A proline just past the end of a helix marked the site on this target, a rhodanese domain-containing protein from Paraglaciecola. The binder was a 126-residue nanobody. All structures and binding effects described here were computed, not measured.

Target sequence: MAKTLLEIVEEIKQHIPHFDCDTAAVNRKKDNGLLIDVREPSEHETESVTGAINIPRGILEMKMLTLEPNRSRPIYLHCASAVRAALSAEQLHRVGYTHLYVVTGDLKNIIQAHST

Starting nanobody: AVQLQASGGGFVQPGGSLRLSCAASGFDSDNYLMGWFRQAPGKEREFVSAIDSLHETTYYADSVKGRFTISRDNSKNTVYLQMNSLRAEDTATYYCARNEDGIRVYYRSPGIYDVWGQGTQVTVSS

The predicted pose of the binder on its target:
Amino acid sequence: MAKTLLEIVEEIKQHIPHFDCDTAAVNRKKDNGLLIDVREPSEHETESVTGAINIPRGILEMKMLTLEPNRSRPIYLHCASAVRAALSAEQLHRVGYTHLYVVTGDLKNIIQAHST
Amino acid sequence: AVQLQASGGGFVQPGGSLRLSCAASGFDSDNYLMGWFRQAPGKEREFVSAIDSLHETTYYADSVKGRFTISRDNSKNTVYLQMNSLRAEDTATYYCARNEDGIRVYYRSPGIYDVWGQGTQVTVSS
């Protein structure tokens, strides 16, 4: 029986750290991590965190390897509902990133938490 | 050489408490992930708890949430596991483990931990 997306996301969250938006903002200031918006460019253009880097899932690994060669750089991944972010974290782990965090919570709360 | 020394195990009645200690030596980094695992005879090693030294985030297996507390004393290079409301099913050999590079992904998996202490036995029986 194939797993549902919800089941897959819950498995990923058991193994990859995830923080609500407020905690993620605090922790990102502590570790100077990058914030990556893995939504499509049109979503990012409509509404986004100032200073977040938009890299859609389809080009994520290629762009990240160029953007951040240091595999220990903390990377915080967000989308609208954490599904794409969780899947992205799993894929970035495959290419050697070891400090990956999924930002959970509503998009507008993520935007507000990272504005300050 | 890096080493982890787990201690504090013992015999306790159900509902009792124990505190395990994991003393680390030879490590250079203050940015680490330290975990506790346990293994009962005939069972696989299972995740209990972990602590992220940089973010100070703590993680717990569902079976121990609310009963166990992980903490650290960086001045003594020691991580503790306070175990309250102990149950018979908590009986196991407890191992501490540390990821030297501070890796955070797959923190529930024994495979990401580079250094392991020898076990300390916890027995919960009436």

Numbering ran sequentially along each chain, with no antibody scheme. At the start, the binder's CDR3 lay along target Q14 to P17, H93 and T98 to Y101, while CDR2 met target F19, N27, D31 and Y101. Each candidate was built on the best design so far, the working design, and compared with it.

The first swap was Y107W in CDR3, where tyrosine had rested on target H15 and P17 and hydrogen-bonded to the Q14 backbone. As modeled, it appeared to enhance binding, and it was kept. Tryptophan gave up the hydrogen bond but covered target Q14 through P17, suggesting that a broad ring was worth more than the hydroxyl.

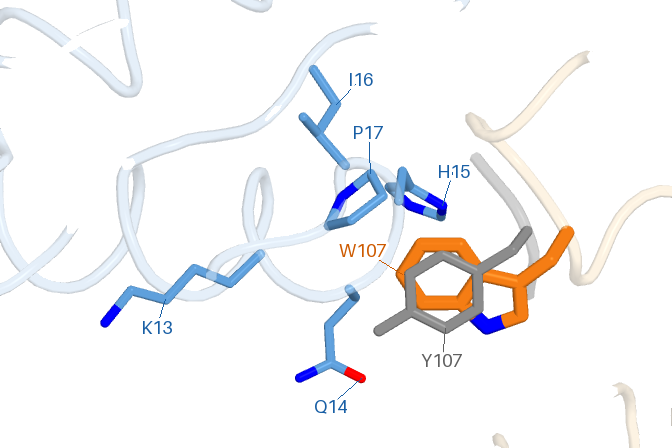
Y107W beside target K13 to P17, with the old side chain gray, the new one orange and target residues blue. Each close-up shows one of several predicted models, with close polar atoms joined by dashes; the description keeps to bonds found in a majority of the models.

D101R and R104P came together. Binder D101 had grazed target H99, while binder R104 had lain against target Y101 and paired backbones with T98. The predicted effect on affinity was beneficial, and both were carried forward. The new arginine hydrogen-bonded to target S72, and both new residues contacted H99. Proline may also have stiffened the loop, but neither swap could be credited alone.

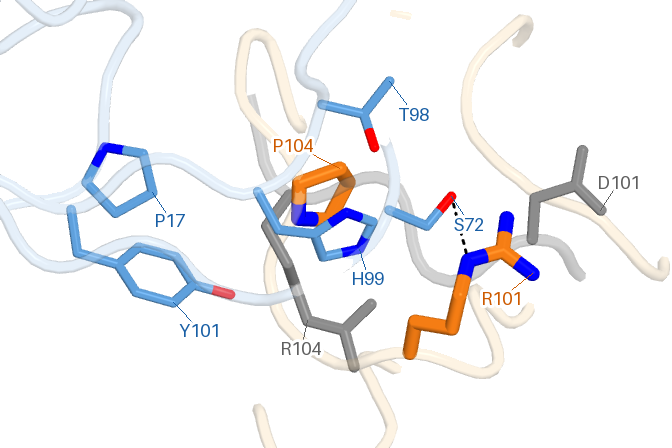
D101R and R104P with target P17, S72, T98, H99 and Y101.

N31R changed a CDR1 asparagine that had only brushed target D31. The swap compromised predicted affinity and was dropped. Arginine did settle against that aspartate, a seemingly suitable charge pairing, so the contacts did not explain the loss.

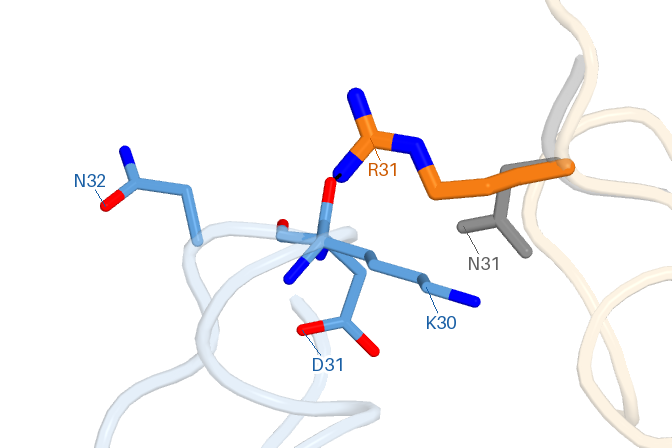
N31R near target K30, D31 and N32.

L54D replaced a CDR2 leucine that had leaned on target N27 and K30, its backbone hydrogen-bonded to K30. Set against the working design, this candidate was a far weaker binder in the model. Aspartate kept only a faint contact with target K30. Lost nonpolar packing and repulsion from nearby target D31 were plausible causes.

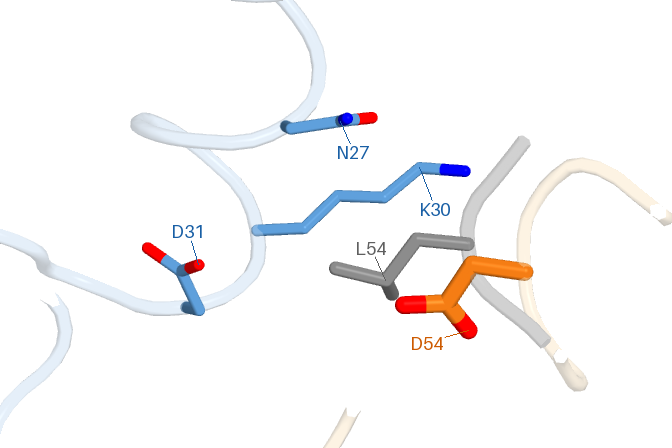
L54D with target N27, K30 and D31.

T57A was paired with V105A. Binder T57 had skimmed target F19, while the valine had nestled among target I16, H93, T98 and L100. Introduced into the working design, the pair impaired computed binding. Binder A57 made no lasting contact, and A105 retained only target H93 and a backbone bond to T98. An underfilled hollow around binder position 105 was one possible cause, though the swaps were not separated.

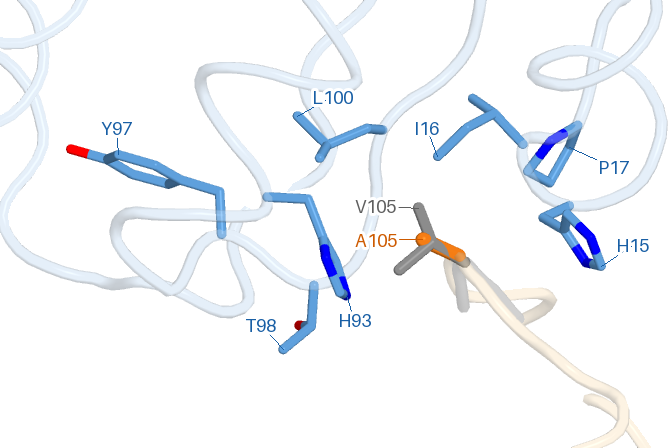
V105A among target I16, H93, T98 and L100.

W107F altered the ring that had spanned target Q14 through P17. In the model it appeared to weaken binding, so tryptophan stayed. Phenylalanine reached only target P17, consistent with this stretch rewarding wide aromatic coverage.

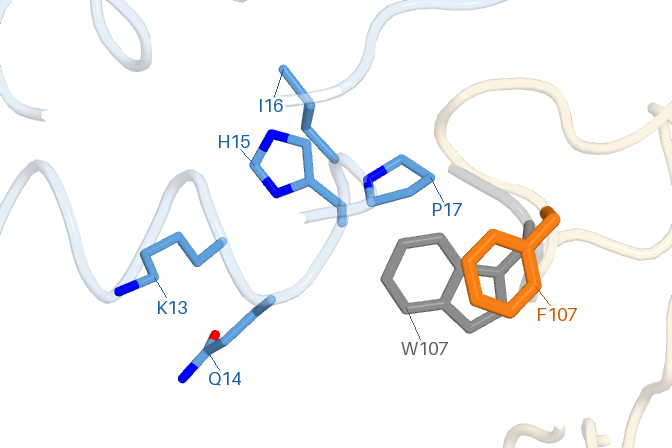
W107F alongside target K13 to P17.

V105H exchanged the valine seated among target I16, H93, T98 and L100. Essentially no effect on affinity was expected, and valine remained. Histidine touched target I16, T98, H99 and L100, with hydrogen bonds to H93 and the T98 and L100 backbones. Those bonds may only have repaid the cost of burying a polar ring.

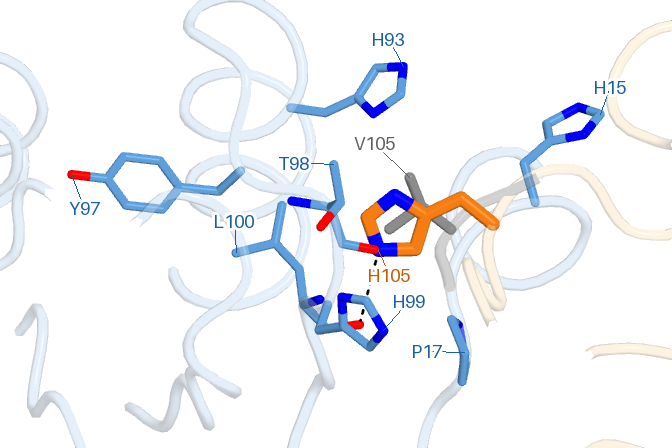
V105H with target H93, T98, H99 and L100.

G102N added a side chain where glycine had lightly touched target H99 and Y101. The swap boosted predicted affinity and joined the working design. Its hydrogen bond to target H99 came from the binder backbone, so asparagine may have helped by restricting the loop to a suitable shape.

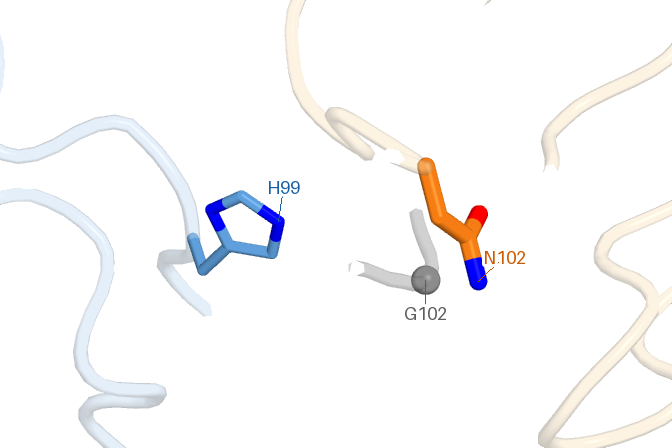
G102N next to target H99.

N102D then changed that asparagine, backbone-bonded to target H99, to its acidic counterpart. Compared with the working design, the candidate was predicted to be a weaker binder, and asparagine stayed. The backbone bond survived. Since the two side chains are similar in shape, the added charge was the likeliest problem.

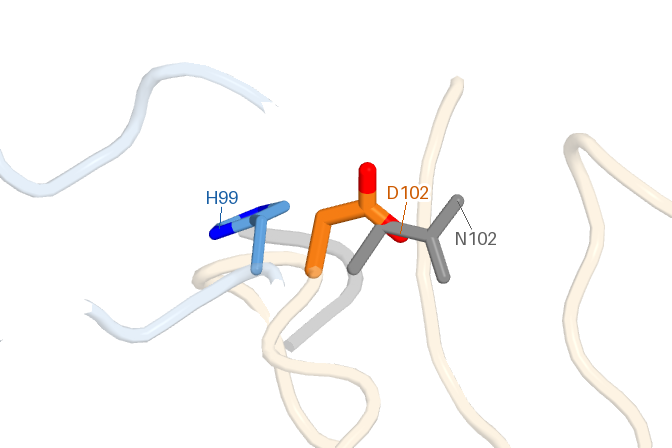
N102D next to target H99.

Y106H and W107T were tried together. Binder Y106 had contacted target H15 and H93 and hydrogen-bonded to H15, while the tryptophan had covered target Q14 through P17. Placed in the working design, the pair severely impaired modeled binding. Histidine stayed on target H15 but lost H93, and threonine held no stable contact. The earlier results at binder position 107 pointed to the missing tryptophan, although this candidate did not isolate it.

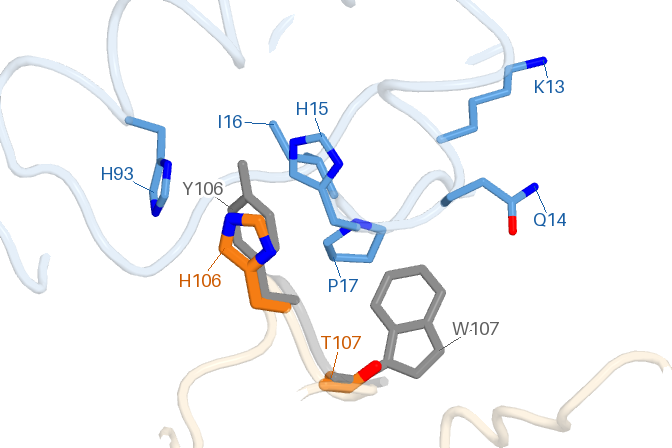
Y106H and W107T with target K13 to P17 and H93.

T57L replaced the CDR2 threonine that now sat against target F19. The modeled swap appeared to impair binding and was set aside. Leucine kept target F19 and also reached P17, so the contacts offered no clear reason.

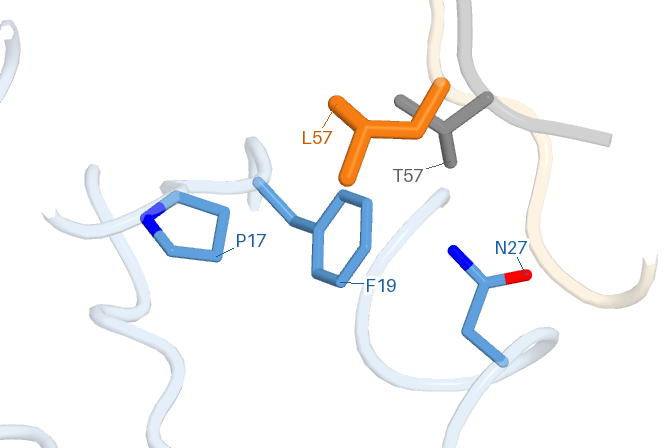
T57L near target P17, F19 and N27.

R108L changed an arginine that had lain against target Q14 and hydrogen-bonded to both its side chain and its backbone. The computed effect on affinity was detrimental. Leucine scarcely reached that glutamine, and the lost bonds, which a hydrocarbon side chain cannot supply, probably accounted for the decline.

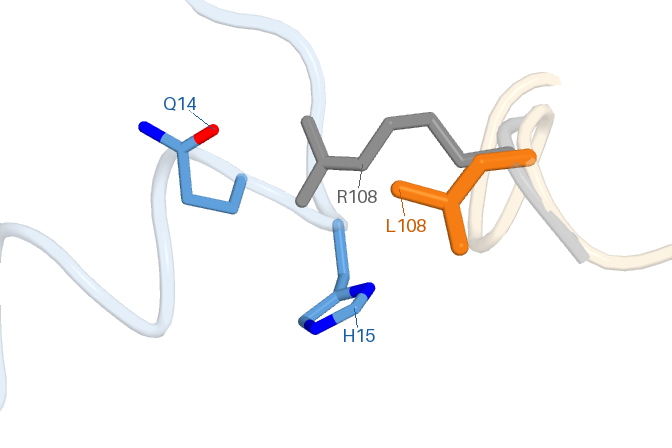
R108L beside target Q14 and H15.

L54Q and T57Y altered two CDR2 residues that had rested on target D31 and F19, respectively. Together they compromised predicted affinity. Glutamine made no persistent contact, whereas tyrosine spread across target F19, N27, D31 and Y101, hydrogen-bonding to D31, Y76 and the N27 backbone. Binder H55 meanwhile lost target N27, Y101 and its bond to D31. Either losing leucine or disturbing that histidine could have outweighed the new contacts.

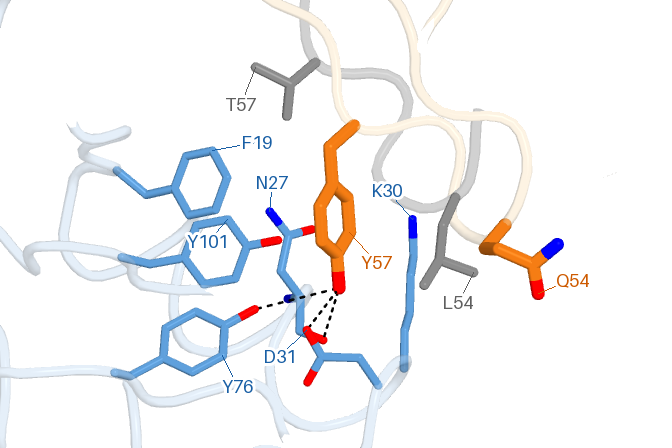
L54Q and T57Y with target F19, N27, D31, Y76 and Y101.

I103H replaced a CDR3 isoleucine lying against target T98. Relative to the working design, this candidate was computed to be a far weaker binder. Histidine still touched T98, while binder V105 traded target I16 for H93. These small shifts hardly explained so large a loss, though the loop may have depended on a branched, nonpolar residue here.

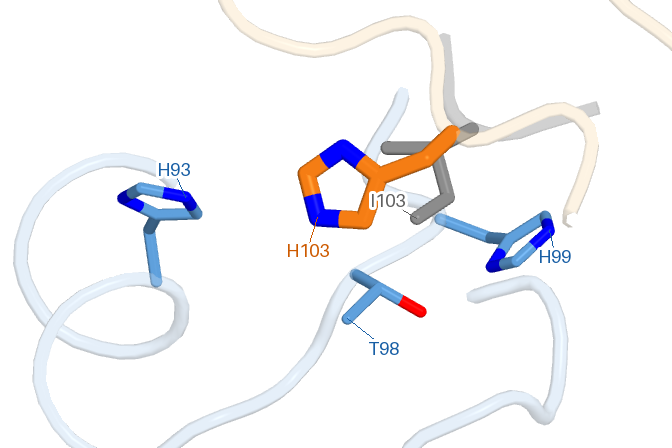
I103H near target H93, T98 and H99.

T57N accompanied Y106F. The threonine had touched target F19, and the tyrosine target H15 and H93. Put into the working design, the pair did not appreciably alter predicted binding and was not adopted. Asparagine kept target F19 and added a hydrogen bond to N27. Phenylalanine preserved the packing and backbone pairing but lost the side-chain bond to target H15. That bond seemed dispensable, unless the swaps offset each other.

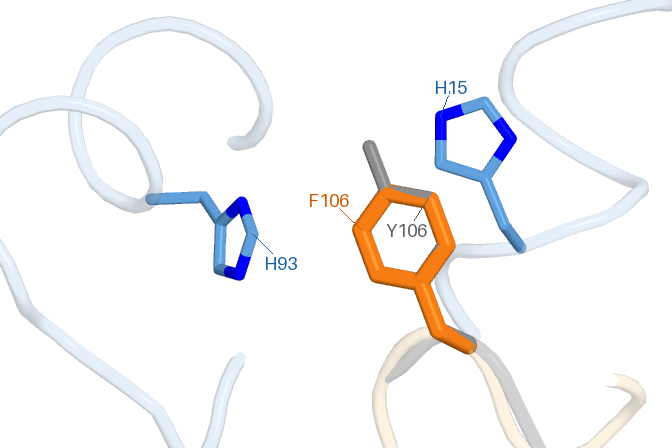
Y106F with target H15 and H93.

Y106G removed the whole side chain that had lain against target H15 and H93. As modeled, it appeared to leave binding about the same, and tyrosine was retained. Glycine kept the backbone bond to target H15, while binder V105 gained contact with target H93 and L100. The position therefore probably contributed mainly through its backbone.

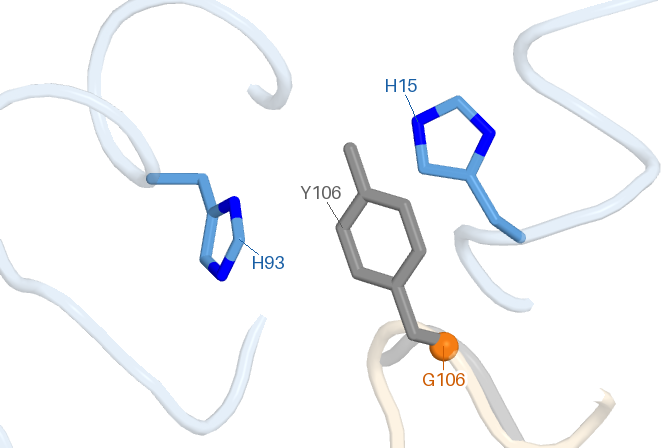
Y106G with target H15 and H93.

V105S put serine in place of the valine then touching target I16. The swap sharply compromised predicted affinity. Serine made only glancing contacts with target H15, I16, P17, T98 and L100. Since the polar but larger histidine had been tolerated, serine probably lacked the bulk to fill this hollow.

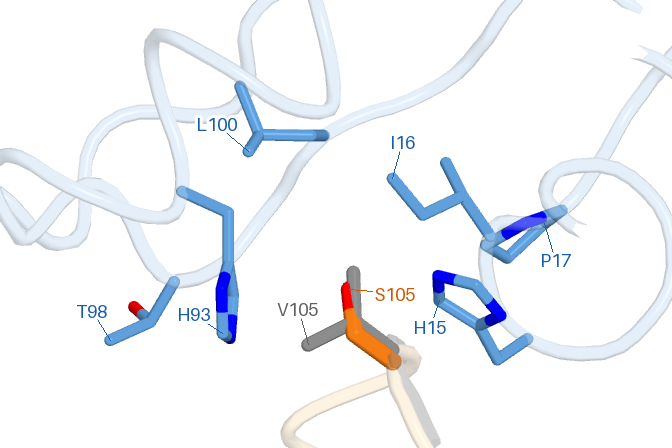
V105S among target H15, I16, P17, T98 and L100.

The best design overall carried D101R, G102N, R104P and Y107W. It was predicted to bind far better than the starting nanobody, with a confidently modeled interface.

Final nanobody: AVQLQASGGGFVQPGGSLRLSCAASGFDSDNYLMGWFRQAPGKEREFVSAIDSLHETTYYADSVKGRFTISRDNSKNTVYLQMNSLRAEDTATYYCARNERNIPVYWRSPGIYDVWGQGTQVTVSS

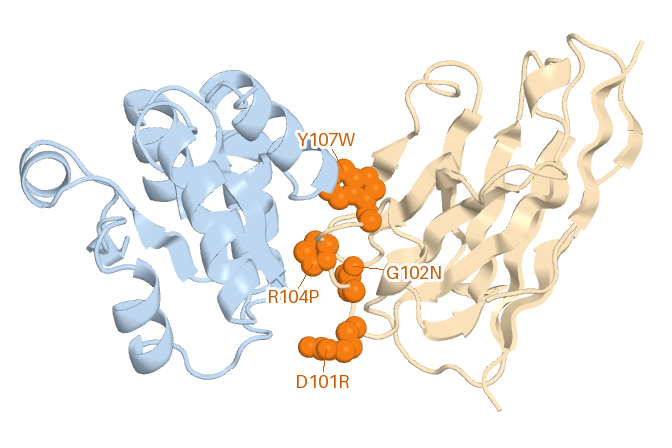
The whole final complex, with the target pale blue, the binder pale orange and side chains that differ from the start as orange spheres.

The predictions favored an interface carried mainly by CDR3. They preferred tryptophan at binder position 107 to cover target Q14 through P17, arginine at 108 to hydrogen-bond to target Q14, isoleucine at 103 against target T98, and at least valine's bulk at 105. Near target H99, they favored neutral asparagine at binder position 102, along with binder R101 and P104 as a pair. Binder position 106 seemed to need little beyond its backbone bond to target H15. In CDR2, they supported keeping nonpolar L54 and compact T57 around H55, which was never varied. They disfavored acidic residues at binder positions 54 and 102, small ones at 105 and 107, histidine at 103, leucine at 57 or 108, and arginine at 31. Extra contacts alone did not reliably improve predicted binding.